# Fitting a nanobody to a DUF5062 domain-containing protein

The site on this DUF5062 domain-containing protein mixes oily side chains with charged ones, across helices and adjoining loops. A binder has to cover the hydrophobic surface without burying a charge that lacks a partner.

Target sequence: MSKSSKLHNEDKLVKKALEIAGKMAKMQGFDLPQSPQPVKVKAIYLFLVDAKQITPLPESKLDGANIKHRLALWIHNALPDNDPLK

Starting nanobody: DVQLQASGGGSVQAGGSLRLSCVASQNLSIFYSLGWYRQVPGSQRERVALILGEVTLYAGSVEGRFTISRDNAKNSIYLQMNNLKPEDSAVYYCRALYYGDYWGQGTQVTVSS

A model of the two together, with the target as the first chain:
Amino acid sequence: MSKSSKLHNEDKLVKKALEIAGKMAKMQGFDLPQSPQPVKVKAIYLFLVDAKQITPLPESKLDGANIKHRLALWIHNALPDNDPLK
Amino acid sequence: DVQLQASGGGSVQAGGSLRLSCVASQNLSIFYSLGWYRQVPGSQRERVALILGEVTLYAGSVEGRFTISRDNAKNSIYLQMNNLKPEDSAVYYCRALYYGDYWGQGTQVTVSS
Repeated sequence: MSKSSKLHNEDKLVKKALEIAGKMAKMQGFDLPQSPQPVKVKAIYLFLVDAKQITPLPESKLDGANIKHRLALWIHNALPDNDPLK
Repeated sequence: DVQLQASGGGSVQAGGSLRLSCVASQNLSIFYSLGWYRQVPGSQRERVALILGEVTLYAGSVEGRFTISRDNAKNSIYLQMNNLKPEDSAVYYCRALYYGDYWGQGTQVTVSS
């Protein structure tokens, strides 16, 4: 269940977030194992929580859509204001 | 509140093995992240191995040699360390993250040439 509204370009923002977080993990020496896409997305989300880059979702909202939205918000806030994904 | 008790450290010769244990005072299933970190004096604490939901991750320097696991019935996290090298010498800390960030007291691993 998403919050009241999705971000503009949210699906593209999620893809960017996975790319950037994966690079962050690799810079710390970690490669994510091969896994189905939903398991990989959750693992990246949990990695960012572990690294204190984002706050965890409440347990009642911990689902695939809310995870994607939290990842999208994370990268949206990190991008410059003039980025095409905003 | 969560308490973590780390143990199993010691001195071994290069090529040897050690198994670290960490016992939690709470059910492990509640935690977002479970892991082992290590620190040498004068350096920042570094990630060694993580359990993130159903996924395990390893630092490249230990992949293939170290295995993280858990036993929910015993509220315990383990780090099996094989083919140890002198550069693995450090204090090893277990960590469990929920809303609070909980750390074990550390256990020293010393690997001699």

Structures and outcomes here all come from computation, and no affinity is measured. Numbering is sequential along each chain rather than by an antibody scheme.

In the starting model, the binder's Ser33, Tyr37, Arg47 and Arg95 surround target Asp50, while its CDR2 leucines 50, 52 and 57 cover target Phe30, Leu32, Leu46 and Phe47. This is the first working design, and each candidate is built from and compared with the best so far.

## Candidate 1

With asparagine in place of Leu97 and serine in place of Asp101, the binder ties with the working design on predicted affinity. In CDR3, Leu97 rests on target Val49 and Asp50, and Asp101 forms a salt bridge with target Lys52. The variant's placement is uncertain, so contacts cannot explain the tie. Neither mutation is kept.

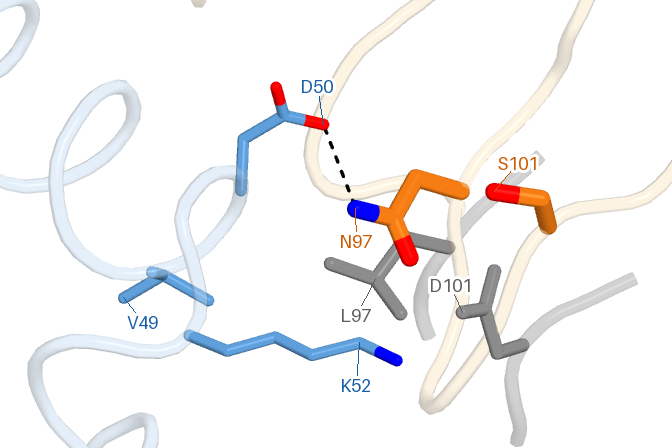
Asparagine 97 and serine 101 near target Val49, Asp50 and Lys52, with old side chains gray, new ones orange and target residues blue. These views use one predicted model apiece and draw its polar contacts as dashes; the discussion ignores those that don't recur across predictions.

## Candidate 2

With phenylalanine in place of Leu50, glycine in place of Tyr58, asparagine in place of Ala59 and glutamine in place of Leu97, the modelled interface is plausibly less stable. Leu50 lies against target Phe47 and Asp50, where a ring might crowd, while Tyr58 and Ala59 only graze the target. No reliable pose emerges, and the cause stays open.

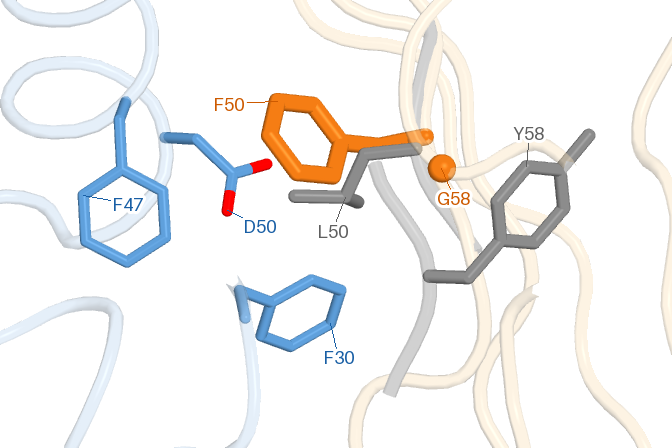
Phenylalanine 50 and glycine 58, overlaid on the earlier pose, with target Phe30, Phe47 and Asp50.

## Candidate 3

Given asparagine in place of Ser33, isoleucine in place of Arg95, phenylalanine in place of Tyr98 and threonine in place of Tyr99, predicted engagement of the target wanes. Ser33 and Arg95 both bond to target Asp50, whereas the tyrosines have no steady contact. Isoleucine cannot form arginine's salt bridge, a possible cause, though the new pose is unresolved.

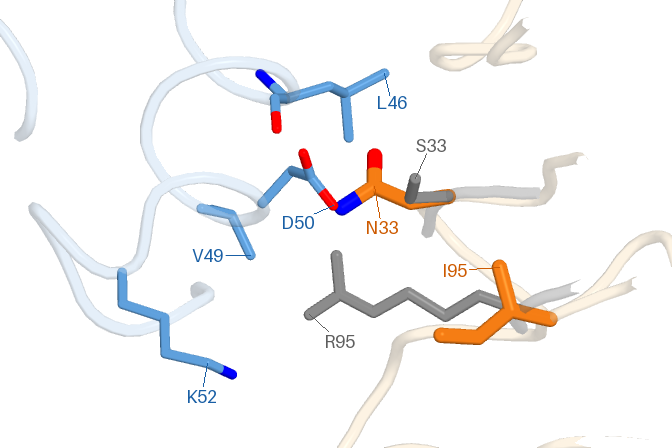
Asparagine 33 and isoleucine 95 with target Leu46, Val49, Asp50 and Lys52.

## Candidate 4

With serine in place of both Leu97 and Asp101, predicted affinity is lower. Only position 97 differs from candidate 1, so serine seems a poorer substitute there than asparagine. It may be too small to cover target Val49, but there is no dependable pose to check.

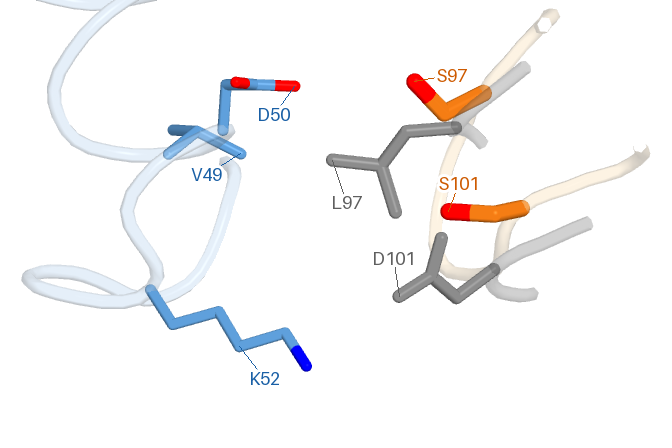
Serines 97 and 101 with target Val49, Asp50 and Lys52.

## Candidate 5

The model suggests that valine in place of Leu34, alanine in place of Gly53, asparagine in place of Leu97 and serine in place of Gly100 leave affinity lower than before. Of the original residues, only Leu97 makes firm target contact. Replacing two glycines could restrict the loops, but the variant cannot be placed with confidence.

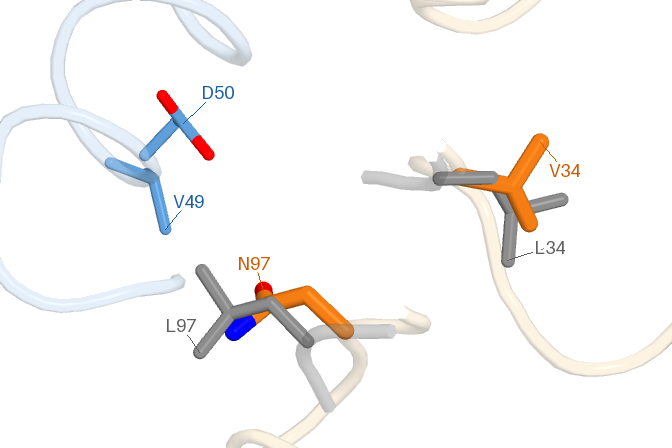
Asparagine 97 and valine 34 with target Val49 and Asp50.

## Candidate 6

Putting glycine in place of Tyr32 and proline in place of Leu50 decreases the binder's predicted affinity. Glycine removes the CDR1 ring lying on target Pro56, and proline may distort the strand that presents Leu50 to target Phe47. The pose is uncertain, and the working design stands.

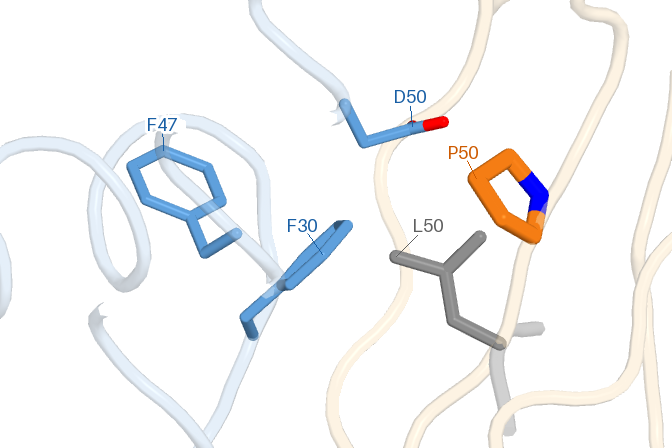
Proline 50 with target Phe30, Phe47 and Asp50.

## Candidate 7

With valine in place of Tyr58 and lysine in place of Arg95, the binder wins by a large margin on predicted affinity. Lys95 keeps the salt bridge to target Asp50, while losing arginine's backbone hydrogen bond and its closeness to the like-charged target Lys52. Val58, like the tyrosine, only brushes target Gly29 and Phe30. Nearby, the binder's Ala59 now reaches target Phe30 and its Leu52 reaches target Ala43. Less repulsion or better CDR2 seating could explain the gain. Both mutations enter the working design.

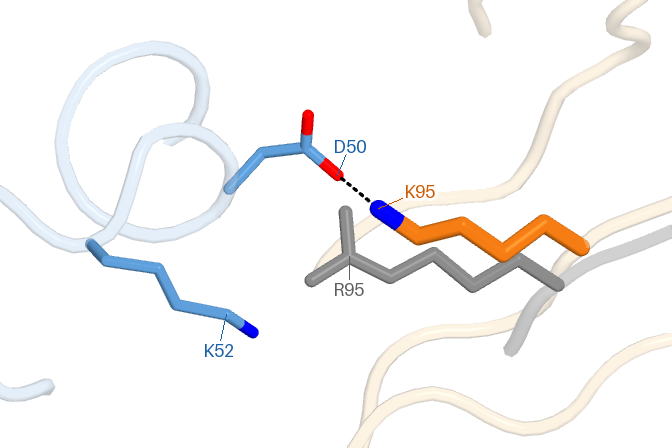
Lysine in place of Arg95, with target Asp50 and Lys52.

## Candidate 8

With threonine in place of Ser33 and arginine in place of Lys95, the modelled interface is plausibly as stable as before. Thr33 retains the hydrogen bond to target Asp50 and adds contact with target Leu46. Arg95 regains both its backbone bond and its proximity to target Lys52. The tie suggests that lysine alone may not explain the previous gain, unless threonine compensates here. Neither is adopted.

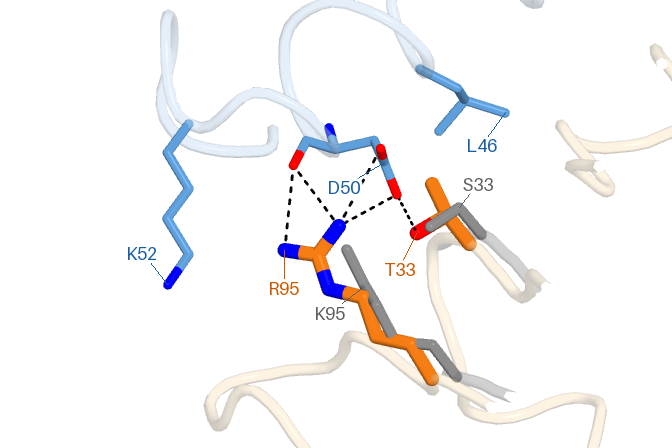
Threonine 33 and arginine 95 with target Leu46, Asp50 and Lys52.

## Candidate 9

With isoleucine in place of Leu50 and glycine in place of Leu52, computed engagement wanes. Residue 50 trades target Phe30 and Phe47 for target Leu46 and Asp50. Leu52 covers target Ala43, Leu46 and Phe47, whereas glycine hardly reaches even Leu46. Thinner hydrophobic packing is the likely cost.

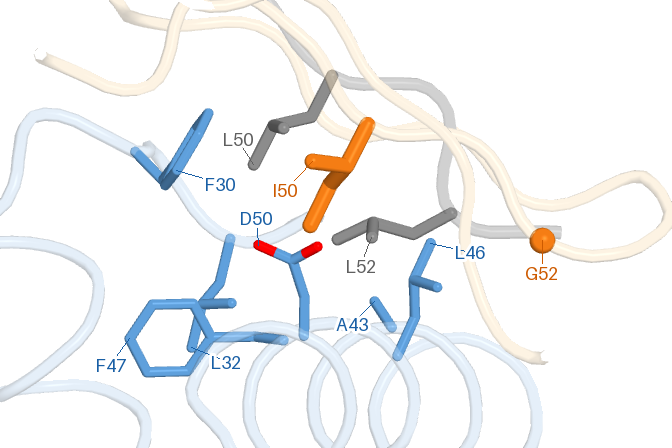
Isoleucine 50 and glycine 52 with target residues including Phe30, Ala43, Leu46 and Phe47.

## Candidate 10

With asparagine in place of Tyr32 and glutamate in place of Val55, predicted affinity is higher. Val55 contacts only target Ala43, while the longer Glu55 also lies along target Val39 and Lys40 and pairs with the lysine's charge. Asn32 keeps target Leu46 but gives up target Val49 and Pro56. Around target Asp50, the binder's Tyr37 and Arg47 gain hydrogen bonds as its Ser33 loses one. The new salt bridge is a plausible contributor, and both mutations are carried forward.

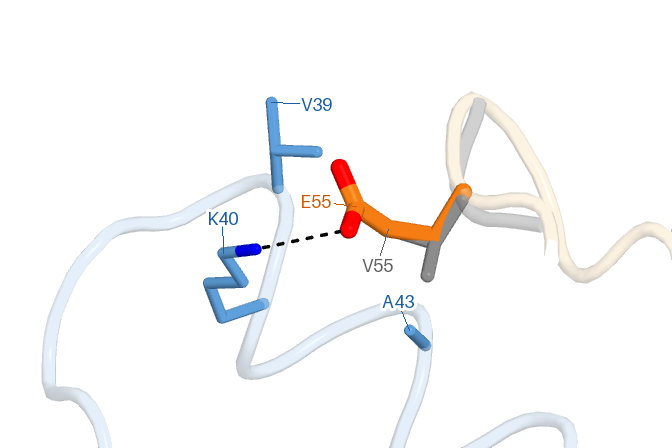
Glutamate in place of Val55, with target Val39, Lys40 and Ala43.

## Candidate 11

The model suggests that lysine in place of Leu57 and methionine in place of Tyr99 leave affinity far lower than before. Leu57 sits on target Phe30 and Leu32, an oily spot ill suited to a charge. Tyr99 by now touches target Pro58 and bonds to the backbone of target Glu59. Either replacement could matter, and no trustworthy pose separates them.

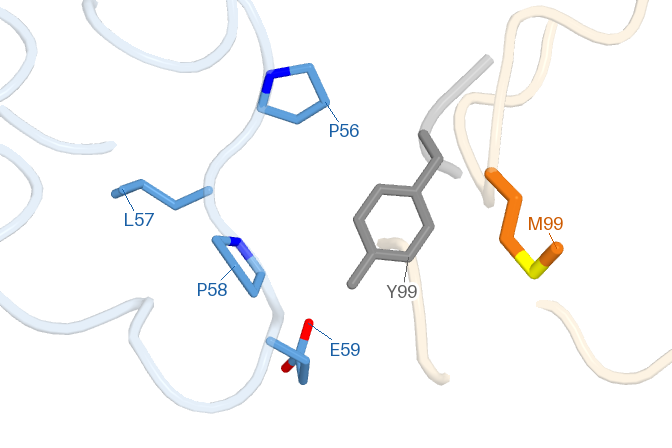
Methionine 99, overlaid on the earlier pose, with target Pro56 through Glu59.

## Candidate 12

Putting lysine in place of Gly53 and aspartate in place of Glu54 sharply decreases predicted affinity. Gly53 only grazes target Leu46, whereas Lys53 forms a salt bridge with target Glu59 and touches target Leu62. The shorter Asp54 loses target Val39. The pose also shifts, taking the binder's Leu50 off target Phe47 and its Leu52 off target Ala43. The added ion pair apparently cannot repay the disturbed packing.

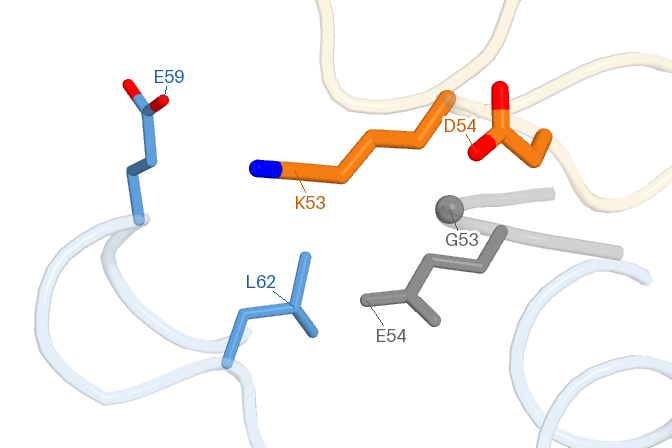
Lysine 53 and aspartate 54 with target Glu59 and Leu62, the old binder overlaid on the new pose.

## Candidate 13

With glycine in place of Leu52 and isoleucine in place of Val58, the binder loses heavily on predicted affinity. Ile58 still only skims the target. Gly52 again gives up the packing on target Ala43, Leu46 and Phe47, and in the shifted pose the binder's Leu50 leaves Phe47 too. Together with candidate 9, this points to Leu52 as an anchor.

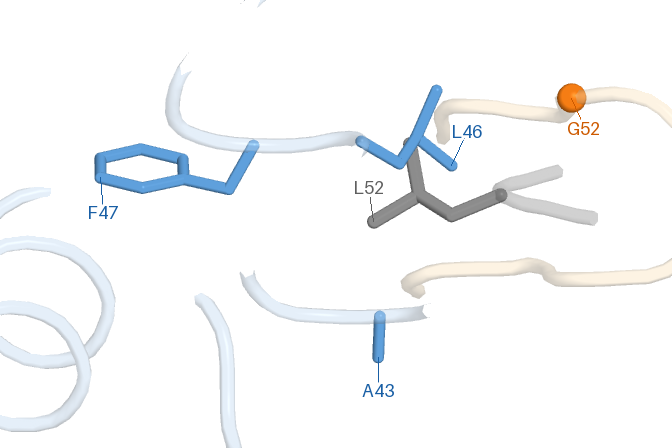
Glycine in place of Leu52, with target Ala43, Leu46 and Phe47.

## Candidate 14

With isoleucine in place of Leu50, glutamine in place of Glu55, aspartate in place of Leu97 and glutamate in place of Asp101, the modelled interface is plausibly much less stable. Glutamine lacks the charge that pairs with target Lys40, and aspartate brings charge to a position facing target Val49. With the pose undetermined, these remain suspicions.

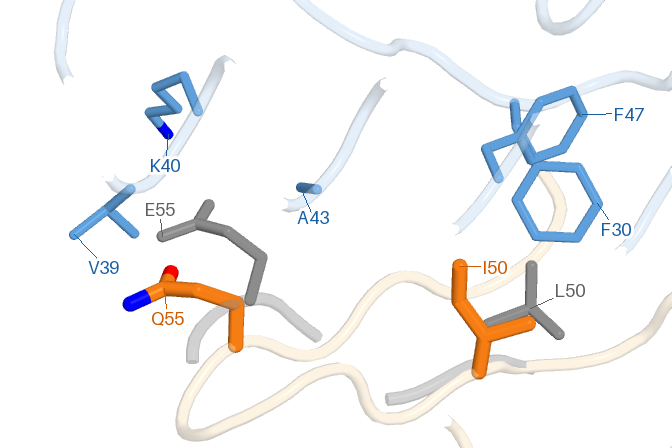
Glutamine 55 and isoleucine 50, overlaid on the earlier pose, with target residues including Phe30, Lys40 and Phe47.

## Candidate 15

With valine in place of Ala59 and phenylalanine in place of Leu97, predicted engagement persists about unchanged. Val59 adds target Gly29 to its contact with target Phe30, and Phe97 extends from target Val49 to target Pro56. Both larger side chains seem to fit without a net benefit, and neither is kept.

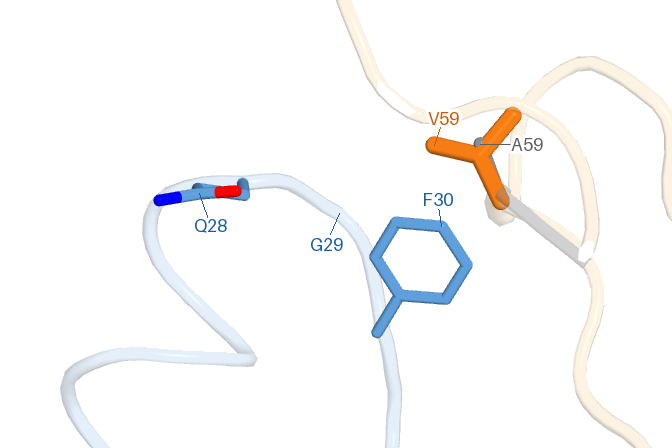
Valine in place of Ala59, with target Gln28, Gly29 and Phe30.

## Candidate 16

With alanine in place of Asn32, threonine in place of Leu52, proline in place of Leu97 and glycine in place of Asp101, predicted affinity is much lower. The original residues cover target Ala43, Leu46, Phe47 and Val49 and pair with target Lys52. Shrinking Leu52 fits the earlier losses, but four mutations and an unsettled pose prevent attribution.

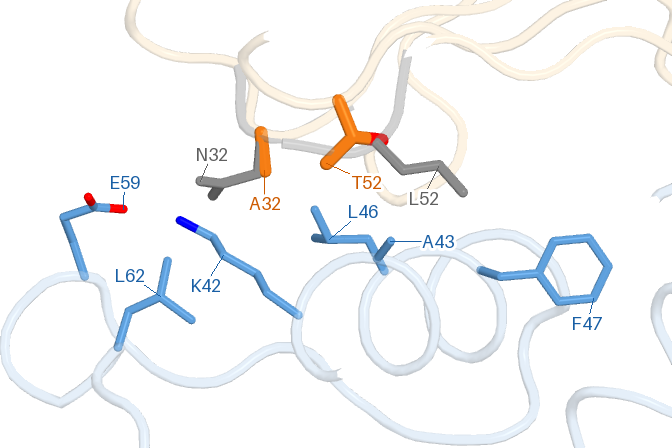
Threonine 52 and alanine 32, overlaid on the earlier pose, with target residues including Ala43, Leu46 and Phe47.

## Candidate 17

The model suggests that methionine in place of Leu34, phenylalanine in place of Leu97 and arginine in place of both Tyr98 and Tyr99 leave affinity higher than before. Arg98 forms a salt bridge with target Glu59, where the tyrosine had no steady contact. Phe97 again spans target Val49 and Pro56. Arg99 surrenders its predecessor's hold on target Pro58 and Glu59, and Met34 stays clear of the target. Since Phe97 was part of a tie earlier, the new charge pair is an attractive but unproven explanation. All four mutations are kept.

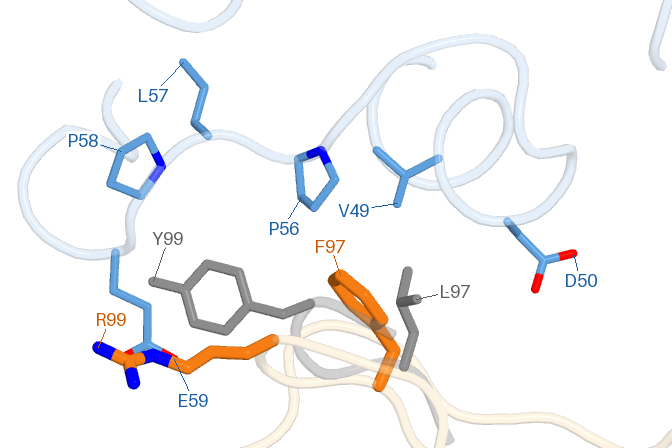
Arginine 99 and phenylalanine 97 with target Val49, Asp50 and Pro56 through Glu59.

## What the target asks of a binder

Candidate 17 is the best design overall, with a confidently modelled interface and a predicted affinity far above the start. It carries Asn32, Met34, Glu55, Val58, Lys95, Phe97, Arg98 and Arg99.

Final nanobody: DVQLQASGGGSVQAGGSLRLSCVASQNLSIFNSMGWYRQVPGSQRERVALILGEETLVAGSVEGRFTISRDNAKNSIYLQMNNLKPEDSAVYYCKAFRRGDYWGQGTQVTVSS

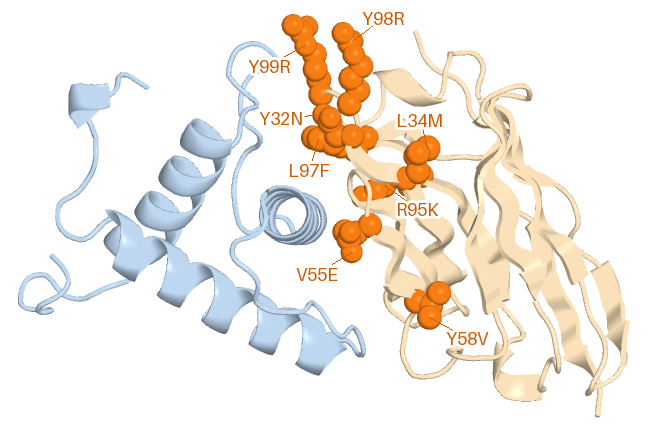
The final complex, with the target pale blue, the binder pale orange and side chains that differ from the start as orange spheres.

The predictions favor a hydrophobic center, with the binder's leucines 50, 52 and 57 covering target Phe30, Leu32, Ala43, Leu46 and Phe47. Leucine or phenylalanine at binder position 97 suits target Val49. Target Asp50 is best served by a hydrogen bond from binder Tyr37 and positive charges at binder positions 47 and 95, where the latter can be lysine or arginine.

Around this center, the favored design matches charges: its Glu55 meets target Lys40, its Arg98 meets target Glu59, and its Asp101 meets target Lys52.

Although the mutations come in groups, the predictions argue against shrinking binder Leu52, charging its Leu57, making its position 95 nonpolar, or adding a salt bridge at the expense of the central packing.